How can a binder cover a patch of aromatic and aliphatic side chains while also satisfying the charged residues and exposed backbone beside it? That is the problem posed by this site on an RlpA-like double-psi beta-barrel domain-containing protein from Rhodopirellula sp. The binder here is a nanobody. All structures and outcomes below are computed predictions, not laboratory measurements.

Target sequence: MMKKIILLTLALCLTVSCKSASTEASWYGEKYRGKPMANGEAFNPDLPVIASWDYPFGTVLELTYNGKKVYGVVWDRGPARKLYHKGRKLDLSKSLFKTLVGDNDIGIANVQYKKVGRYLSYRYPKNK

Starting nanobody: QVQLVESVGGLVQPGDSLRLSCAASGPTYRIKITAWFRQVPGKEREFVSHINSRGGMVYADSVEGRFTISRDSAKRTVYLQMNTLAPEDTAAYYCAANFEFGLLALEASDYDSWGQGTLVTVSS

Modelled complex:
């Protein structure tokens, strides 16, 4: 099996993925406000930010939890590599986790997710 | 009232291109997001693309790389350039406007005003 085929297959899964996957997801919030994300922009916990290692920046994910559905954009990298390898593949901004899960104090939730589109912008939306 | 009027669609062959326009009239300053949706008879309206007032553009996976949304603010018109059309793109295409700022308004229920729709048929 060729390395290019594996990489292309993974990229195609990211672009054409109609299948939901499940992951543990946690959140990050106010103490990270204004700190640079992996895309070079300042983090805003009030925007629908997703941290992921598995998708290009701008990927729009549909997130589902207990029948609730919300959308977020991959604009950051994470969770920490140790957590990723233990099955936590997403971290969500404070507001995104709150909207989806309803209670940030639980810390971690099992969510379903799938790629549904791509966000393109000349500028990353700023706070305010 | 904001009114939206789509251009005439058409019948095209696979691989062809077609450009749709959505002309807005009335208090268009209220529009925060202009979107295209499409609908095949018997199915729900499917999100295609939108452009928000800050210039952010979202594309559904099914059209990303083939369709391009753009805006001419002076003409109060949003365009959908549809390239490499395939039979599965056959649908009624609707322009819609959201008056509340939503960065990721991807559901039809998020939209406040709708055009009448225009049919695009890609022969098989």
């Amino acid at each position: 099996m060729m390395k290019k085929i594996i990489l292309l297959t993974l990229a195609l899964c990211l672009t054409v993925s109609c299948k939901s996957a499940s992951t543990e997801a946690s959140w990050y919030g106010e103490k990270y406000r204004g700190k640079p994300m992996a895309n070079g922009e300042a983090f805003n916990p009030d925007l629908p930010v997703i941290a992921s290692w598995d998708y290009p920046f701008g990927t729009v994910l549909e997130l589902t939890y207990n029948g609730k559905k919300v959308y977020g954009v991959v604009w950051d990298r994470g969770p920490a590599r140790k957590l990723y390898h233990k099955g936590r593949k997403l971290d969500l901004s404070k507001s995104l986790f709150k909207t989806l899960v309803g209670d940030n104090d639980i810390g971690i939730a099992n969510v379903q997710y799938k790629k549904v589109g791509r966000y393109l912008s000349y500028r990353y939306p700023k706070n305010k | 009232q904001v009114q939206l009027v789509e251009s005439v669609g058409g019948l095209v062959q696979p691989g062809d291109s077609l450009r749709l326009s959505c002309a807005a009239s009335g208090p268009t300053y209220r529009i925060k997001i202009t979107a295209w949706f499409r609908q095949v008879p018997g199915k729900e309206r499917e999100f295609v693309s939108h452009i928000n007032s800050r210039g952010g553009m979202v594309y559904a996976d099914s059209v990303e790389g083939r369709f391009t949304i753009s805006r001419d603010s002076a003409k109060r018109t949003v365009y959908l350039q549809m390239n490499t059309l395939a039979p599965e793109d056959t649908a009624a295409y609707y322009c819609a406007a959201n008056f509340e700022f939503g960065l990721l308004a991807l559901e039809a229920s998020d939209y406040d005003s709708w055009g009448q729709g225009t049919l695009v048929t890609v022969s098989s």

Residues are numbered sequentially along each chain, without an antibody numbering scheme. At the start, the binder's CDR2 and adjoining framework run along the target's K115 to L120, while CDR3 covers the surface around the target's Y71. Each candidate carries substitutions in the binder and is compared with the reference, the best design so far.

Problem: What does L103I/L104S do in CDR3?

Solution: The candidate ranks far lower, and no reliable pose emerges. Both leucines rest on the target's P48 and Y119, and L104 also covers Y71, G72 and V73. Small, polar serine probably suits this greasy patch poorly, though the isoleucine may share the blame.

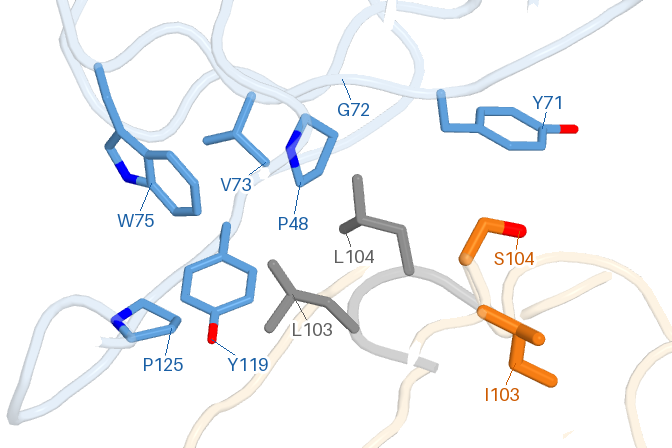
L103I/L104S overlaid on the earlier pose near the target's P48, Y71 and Y119, with old side chains gray, new ones orange and target residues blue. The close-ups each come from a single predicted structure, whose polar contacts are dashed; the text counts only contacts that most of the models share.

Problem: How does L104I fare alone?

Solution: It is expected to be a stronger binder and becomes the reference. Isoleucine stays hydrophobic and keeps the target's V73 and Y119, but gives up P48, Y71 and G72. That narrower footprint does not explain the gain.

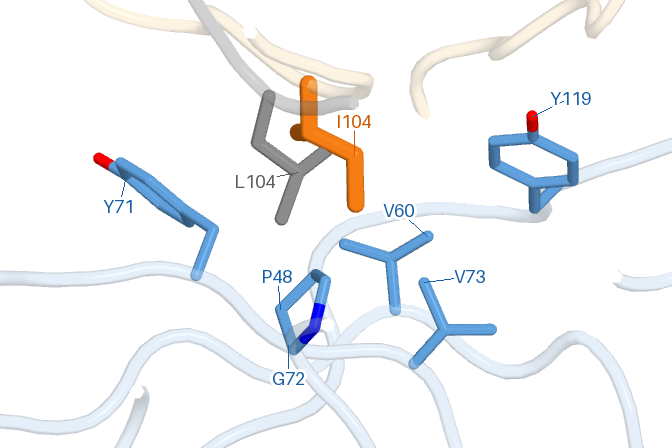
L104I with the target's P48, Y71, V73 and Y119.

Problem: What follows from G56Y in CDR2?

Solution: The modelled interaction gets much weaker. G56 only grazes the target's Y119 and L120, yet with tyrosine there the binder finds no dependable placement. The loop may need glycine's small size or backbone freedom.

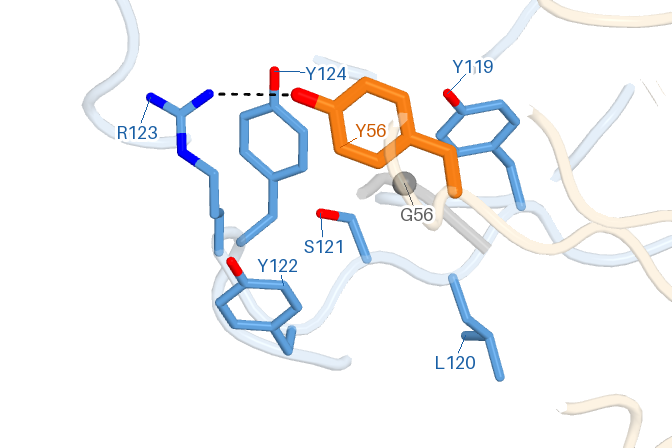
G56Y beside the target's Y119 to Y124.

Problem: How does R54N/E100K, spanning CDR2 and CDR3, compare?

Solution: It ranks higher, and both substitutions are carried forward. R54 lies against the target's P125, whereas N54 has no lasting contact, and neither residue at binder position 100 has one. The contacts offer no explanation, and neither substitution can be credited separately.

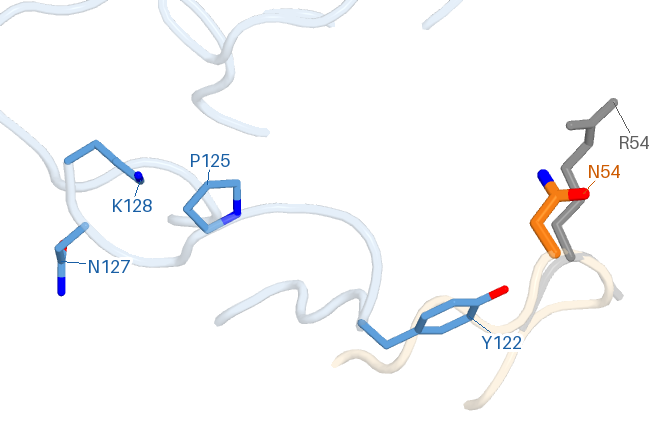
R54N near the target's Y122, P125 and K128.

Problem: What is the effect of V58E/Y59F in CDR2?

Solution: A much weaker binder is expected, with no convincing pose. V58 sits against the target's Y119, while Y59 forms a backbone hydrogen bond with R118 and leans on L120. Phenylalanine could preserve both roles of Y59, so the charge beside an aromatic ring at 58 is the likelier, though unproven, cause.

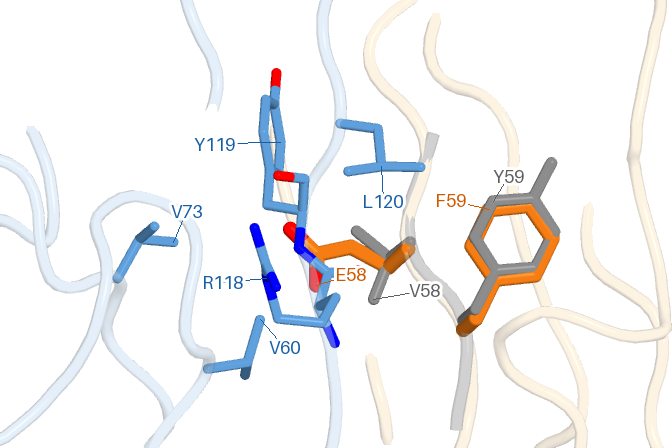
V58E/Y59F overlaid on the earlier pose, with the target's R118, Y119 and L120.

Problem: Where does Y59P/L106F, in CDR2 and CDR3, rank?

Solution: It ranks far lower, and its placement is uncertain. Proline lacks an amide hydrogen and fits strands badly, so it could break the backbone pairing with the target's R118. Phenylalanine may also crowd the target's Y71, where L106 rests.

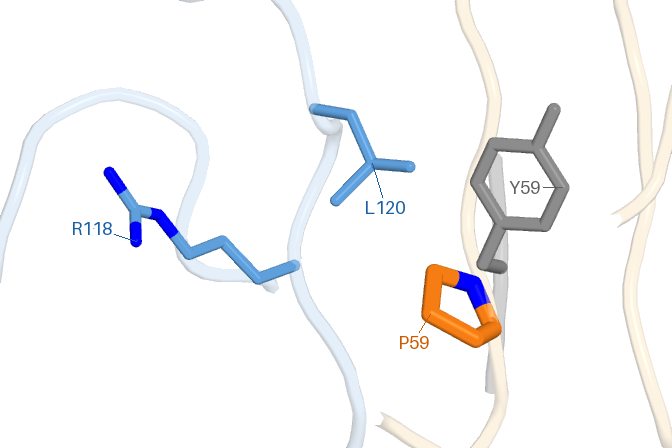
Y59P with the target's R118 and L120.

Problem: What happens with G55A/V58A in CDR2?

Solution: The modelled interaction gets far weaker, leaving no trustworthy pose. Alanine at 58 offers the target's Y119 less surface than valine does. G55 just brushes the target's L120, but replacing it could strain the loop.

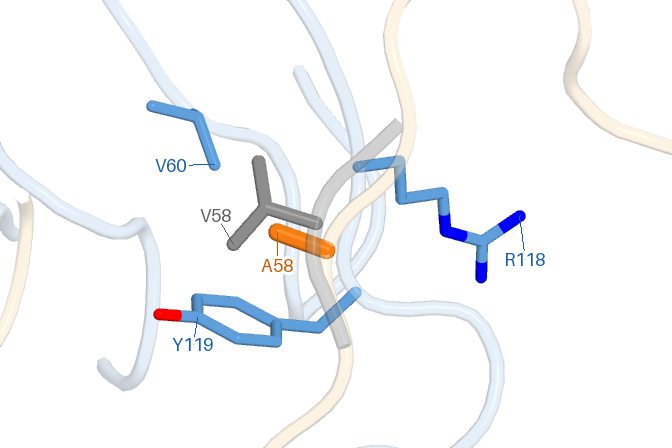
V58A near the target's V60, R118 and Y119.

Problem: How does I104L/D110E in CDR3 perform?

Solution: This candidate is expected to be a stronger binder and takes over as the reference. I104 by now touches the target's Y71, V73 and Y119, and leucine adds P48 and G72. Binder position 110 makes no persistent contact either way. Wider coverage might help, but isoleucine was preferred earlier, so the gain cannot be assigned to leucine alone.

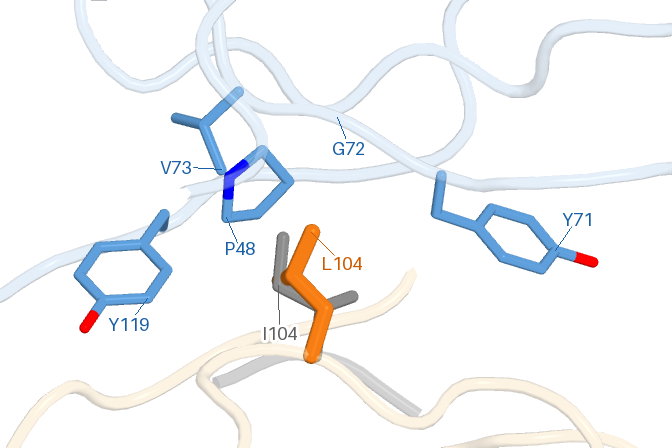
I104L with the target's P48, Y71, G72, V73 and Y119.

Problem: What does G55R/L104F, in CDR2 and CDR3, bring?

Solution: It ranks far lower. F104 covers the same target residues as leucine, and R55, like glycine, hardly reaches the target's L120. However, the binder's D61 loses its hydrogen bond to the target's G117 backbone, and L103 shifts from the target's L47 to P48. Either larger side chain may be nudging the binder out of position.

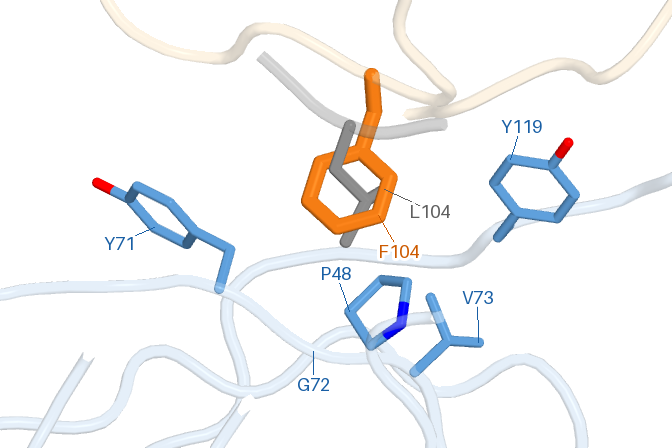
L104F with the target's P48, Y71, V73 and Y119.

Problem: What comes of L106D in CDR3?

Solution: The candidate is expected to be a much weaker binder, and the model cannot place it with confidence. L106 lies against the target's Y71. Aspartate is shorter and costly to strip of water, which probably makes it a poor partner for that ring.

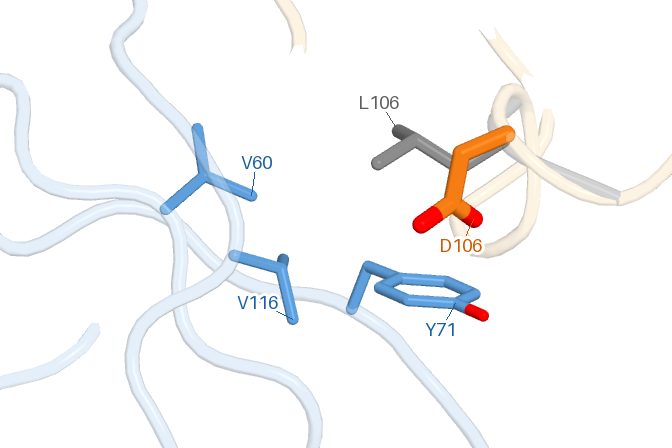
L106D overlaid on the earlier pose, near the target's V60, Y71 and V116.

Problem: How does G55T/Y59H in CDR2 compare?

Solution: The modelled interaction gets weaker. H59 retains the backbone bond to the target's R118 and the contact with L120. The faint touch from binder position 55 moves from the target's L120 to S121, and L103 picks up P48. These contacts leave the decline unexplained, though a smaller ring or a stiffer loop could contribute.

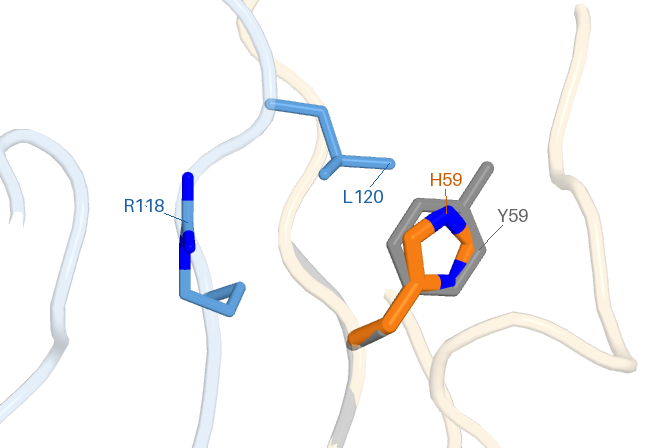
Y59H with the target's R118 and L120.

Problem: What is the result of N52Y/M57Y in CDR2?

Solution: It ranks far lower and has no settled pose. N52 hydrogen-bonds to the target's Y119, and M57 pairs backbones with L120. Tyrosine can make the same backbone bond in principle, so crowding by one or both rings is a plausible cause.

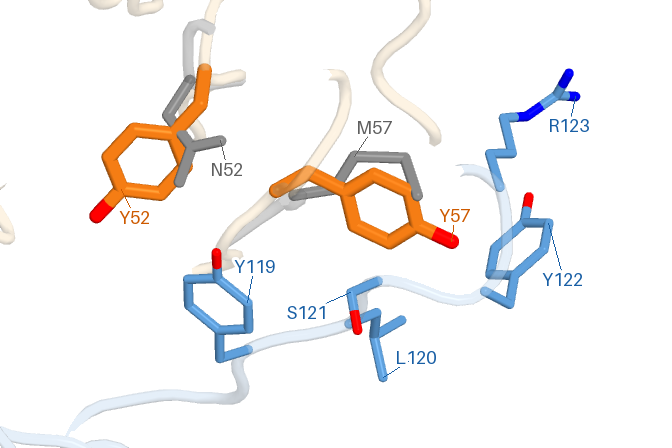
N52Y/M57Y overlaid on the earlier pose, along the target's Y119 to R123.

Problem: How does V58A/L103V, in CDR2 and CDR3, turn out?

Solution: A far weaker binder is expected. A58 loses valine's contact with the target's Y119. Where L103 touches the target's L47 and W75, V103 meets T99 instead, in a changed pose. Shortening these hydrophobic side chains seems to unseat the binder, although their separate effects are unknown.

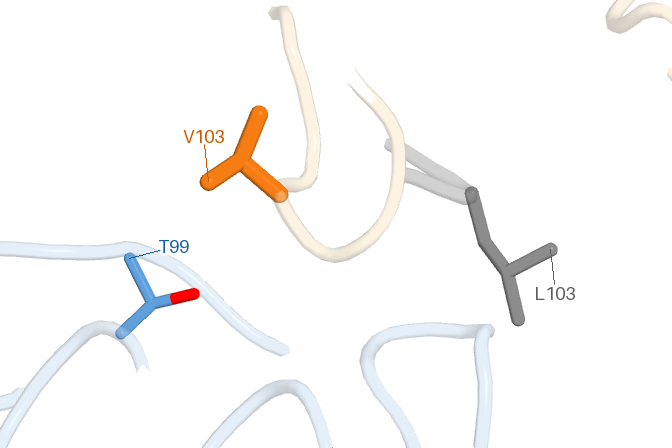
L103V near the target's T99, with the old binder overlaid on the new pose.

Problem: What does N54D do in CDR2?

Solution: The ranking is essentially unchanged, so N54 stays. Neither residue holds a steady contact with the target, which may be why the added charge matters little.

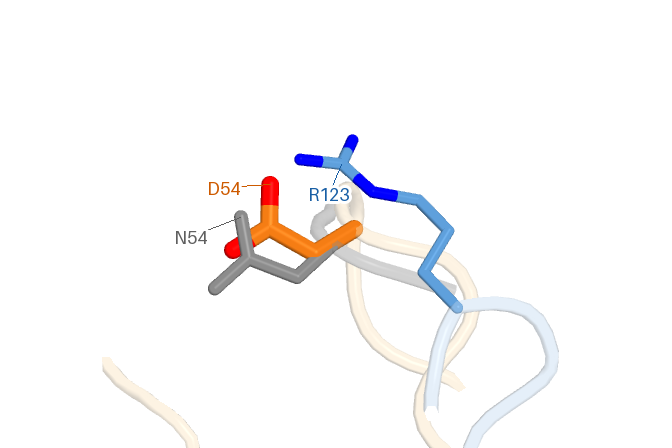
N54D near the target's R123.

Problem: How does G102R in CDR3 fare?

Solution: The modelled interaction gets stronger, making this the new reference. Neither glycine nor arginine engages the target consistently, but their neighbours shift. L103 trades the target's L47 for P48 and Y119, and L104 trades V73 for V60. The binder's N52 also loses its hydrogen bond to the target's Y119. Arginine may act indirectly by reshaping CDR3.

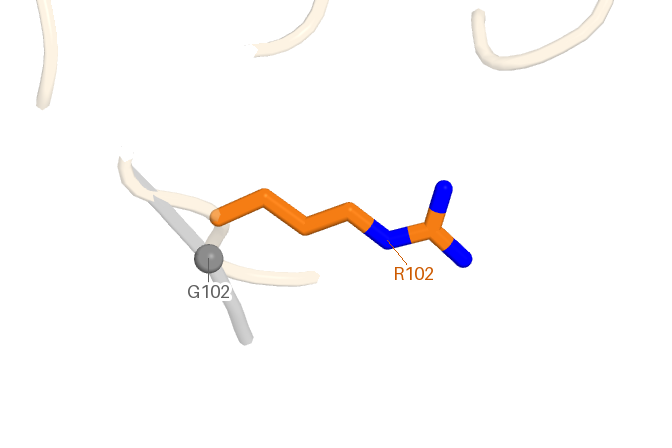
G102R, with no target residue close enough to be drawn.

Problem: What follows from L104I/E107P in CDR3?

Solution: The candidate ranks far lower. P107 still touches the target's Y71, but loses glutamate's hydrogen bond to it and the salt bridge with K69. I104 keeps the target's V60 while exchanging P48, Y71 and G72 for V73 and Y119, and the binder's N52 regains its bond to Y119. Since L104I helped earlier, proline is the likelier cause, although the loop has changed since then.

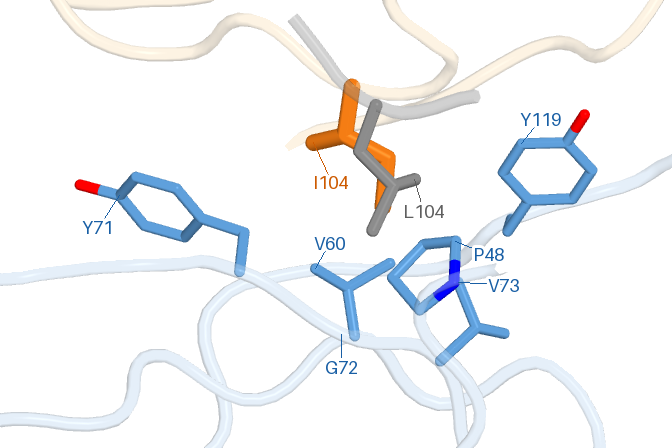
L104I with the target's P48, V60, Y71, V73 and Y119.

The best design overall carries R54N/E100K/G102R/D110E, with leucine back at 104. It ranks far higher than the start and has a confidently predicted interface, even though none of its new side chains makes steady contact with the target.

Final nanobody: QVQLVESVGGLVQPGDSLRLSCAASGPTYRIKITAWFRQVPGKEREFVSHINSNGGMVYADSVEGRFTISRDSAKRTVYLQMNTLAPEDTAAYYCAANFKFRLLALEASEYDSWGQGTLVTVSS

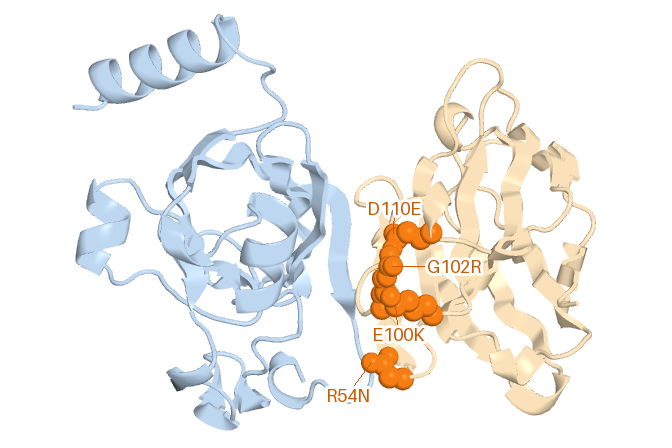
The final complex, with the target pale blue, the binder pale orange and side chains that differ from the start as orange spheres.

For this target, the predictions favor a binder that pairs with a strand and covers the hydrophobic patch next to it. The binder's M57, Y59 and D61 form backbone bonds with the target's L120, R118 and V116, while V58 supplies a nonpolar side chain for Y119. In CDR3, the favored pattern is leucine at 103 over the target's P48, W75 and Y119, leucine or in some settings isoleucine at 104, and leucine at 106 against Y71. Acidic side chains complete the interface: the binder's D61 and E107 form salt bridges with the target's K115 and K69, and E64 lies against R118, though D61 and E64 are never varied.

The clearest things to avoid, because they rank far lower on their own, are aspartate at binder position 106 and tyrosine at 56. Combined substitutions also caution against replacing G55, shrinking or charging V58, shortening L103, placing serine or phenylalanine at 104, adding rings at 52 and 57, and introducing proline at 59 or 107. The predictions leave more room for change just outside the contact surface, at binder positions 54, 100, 102 and 110.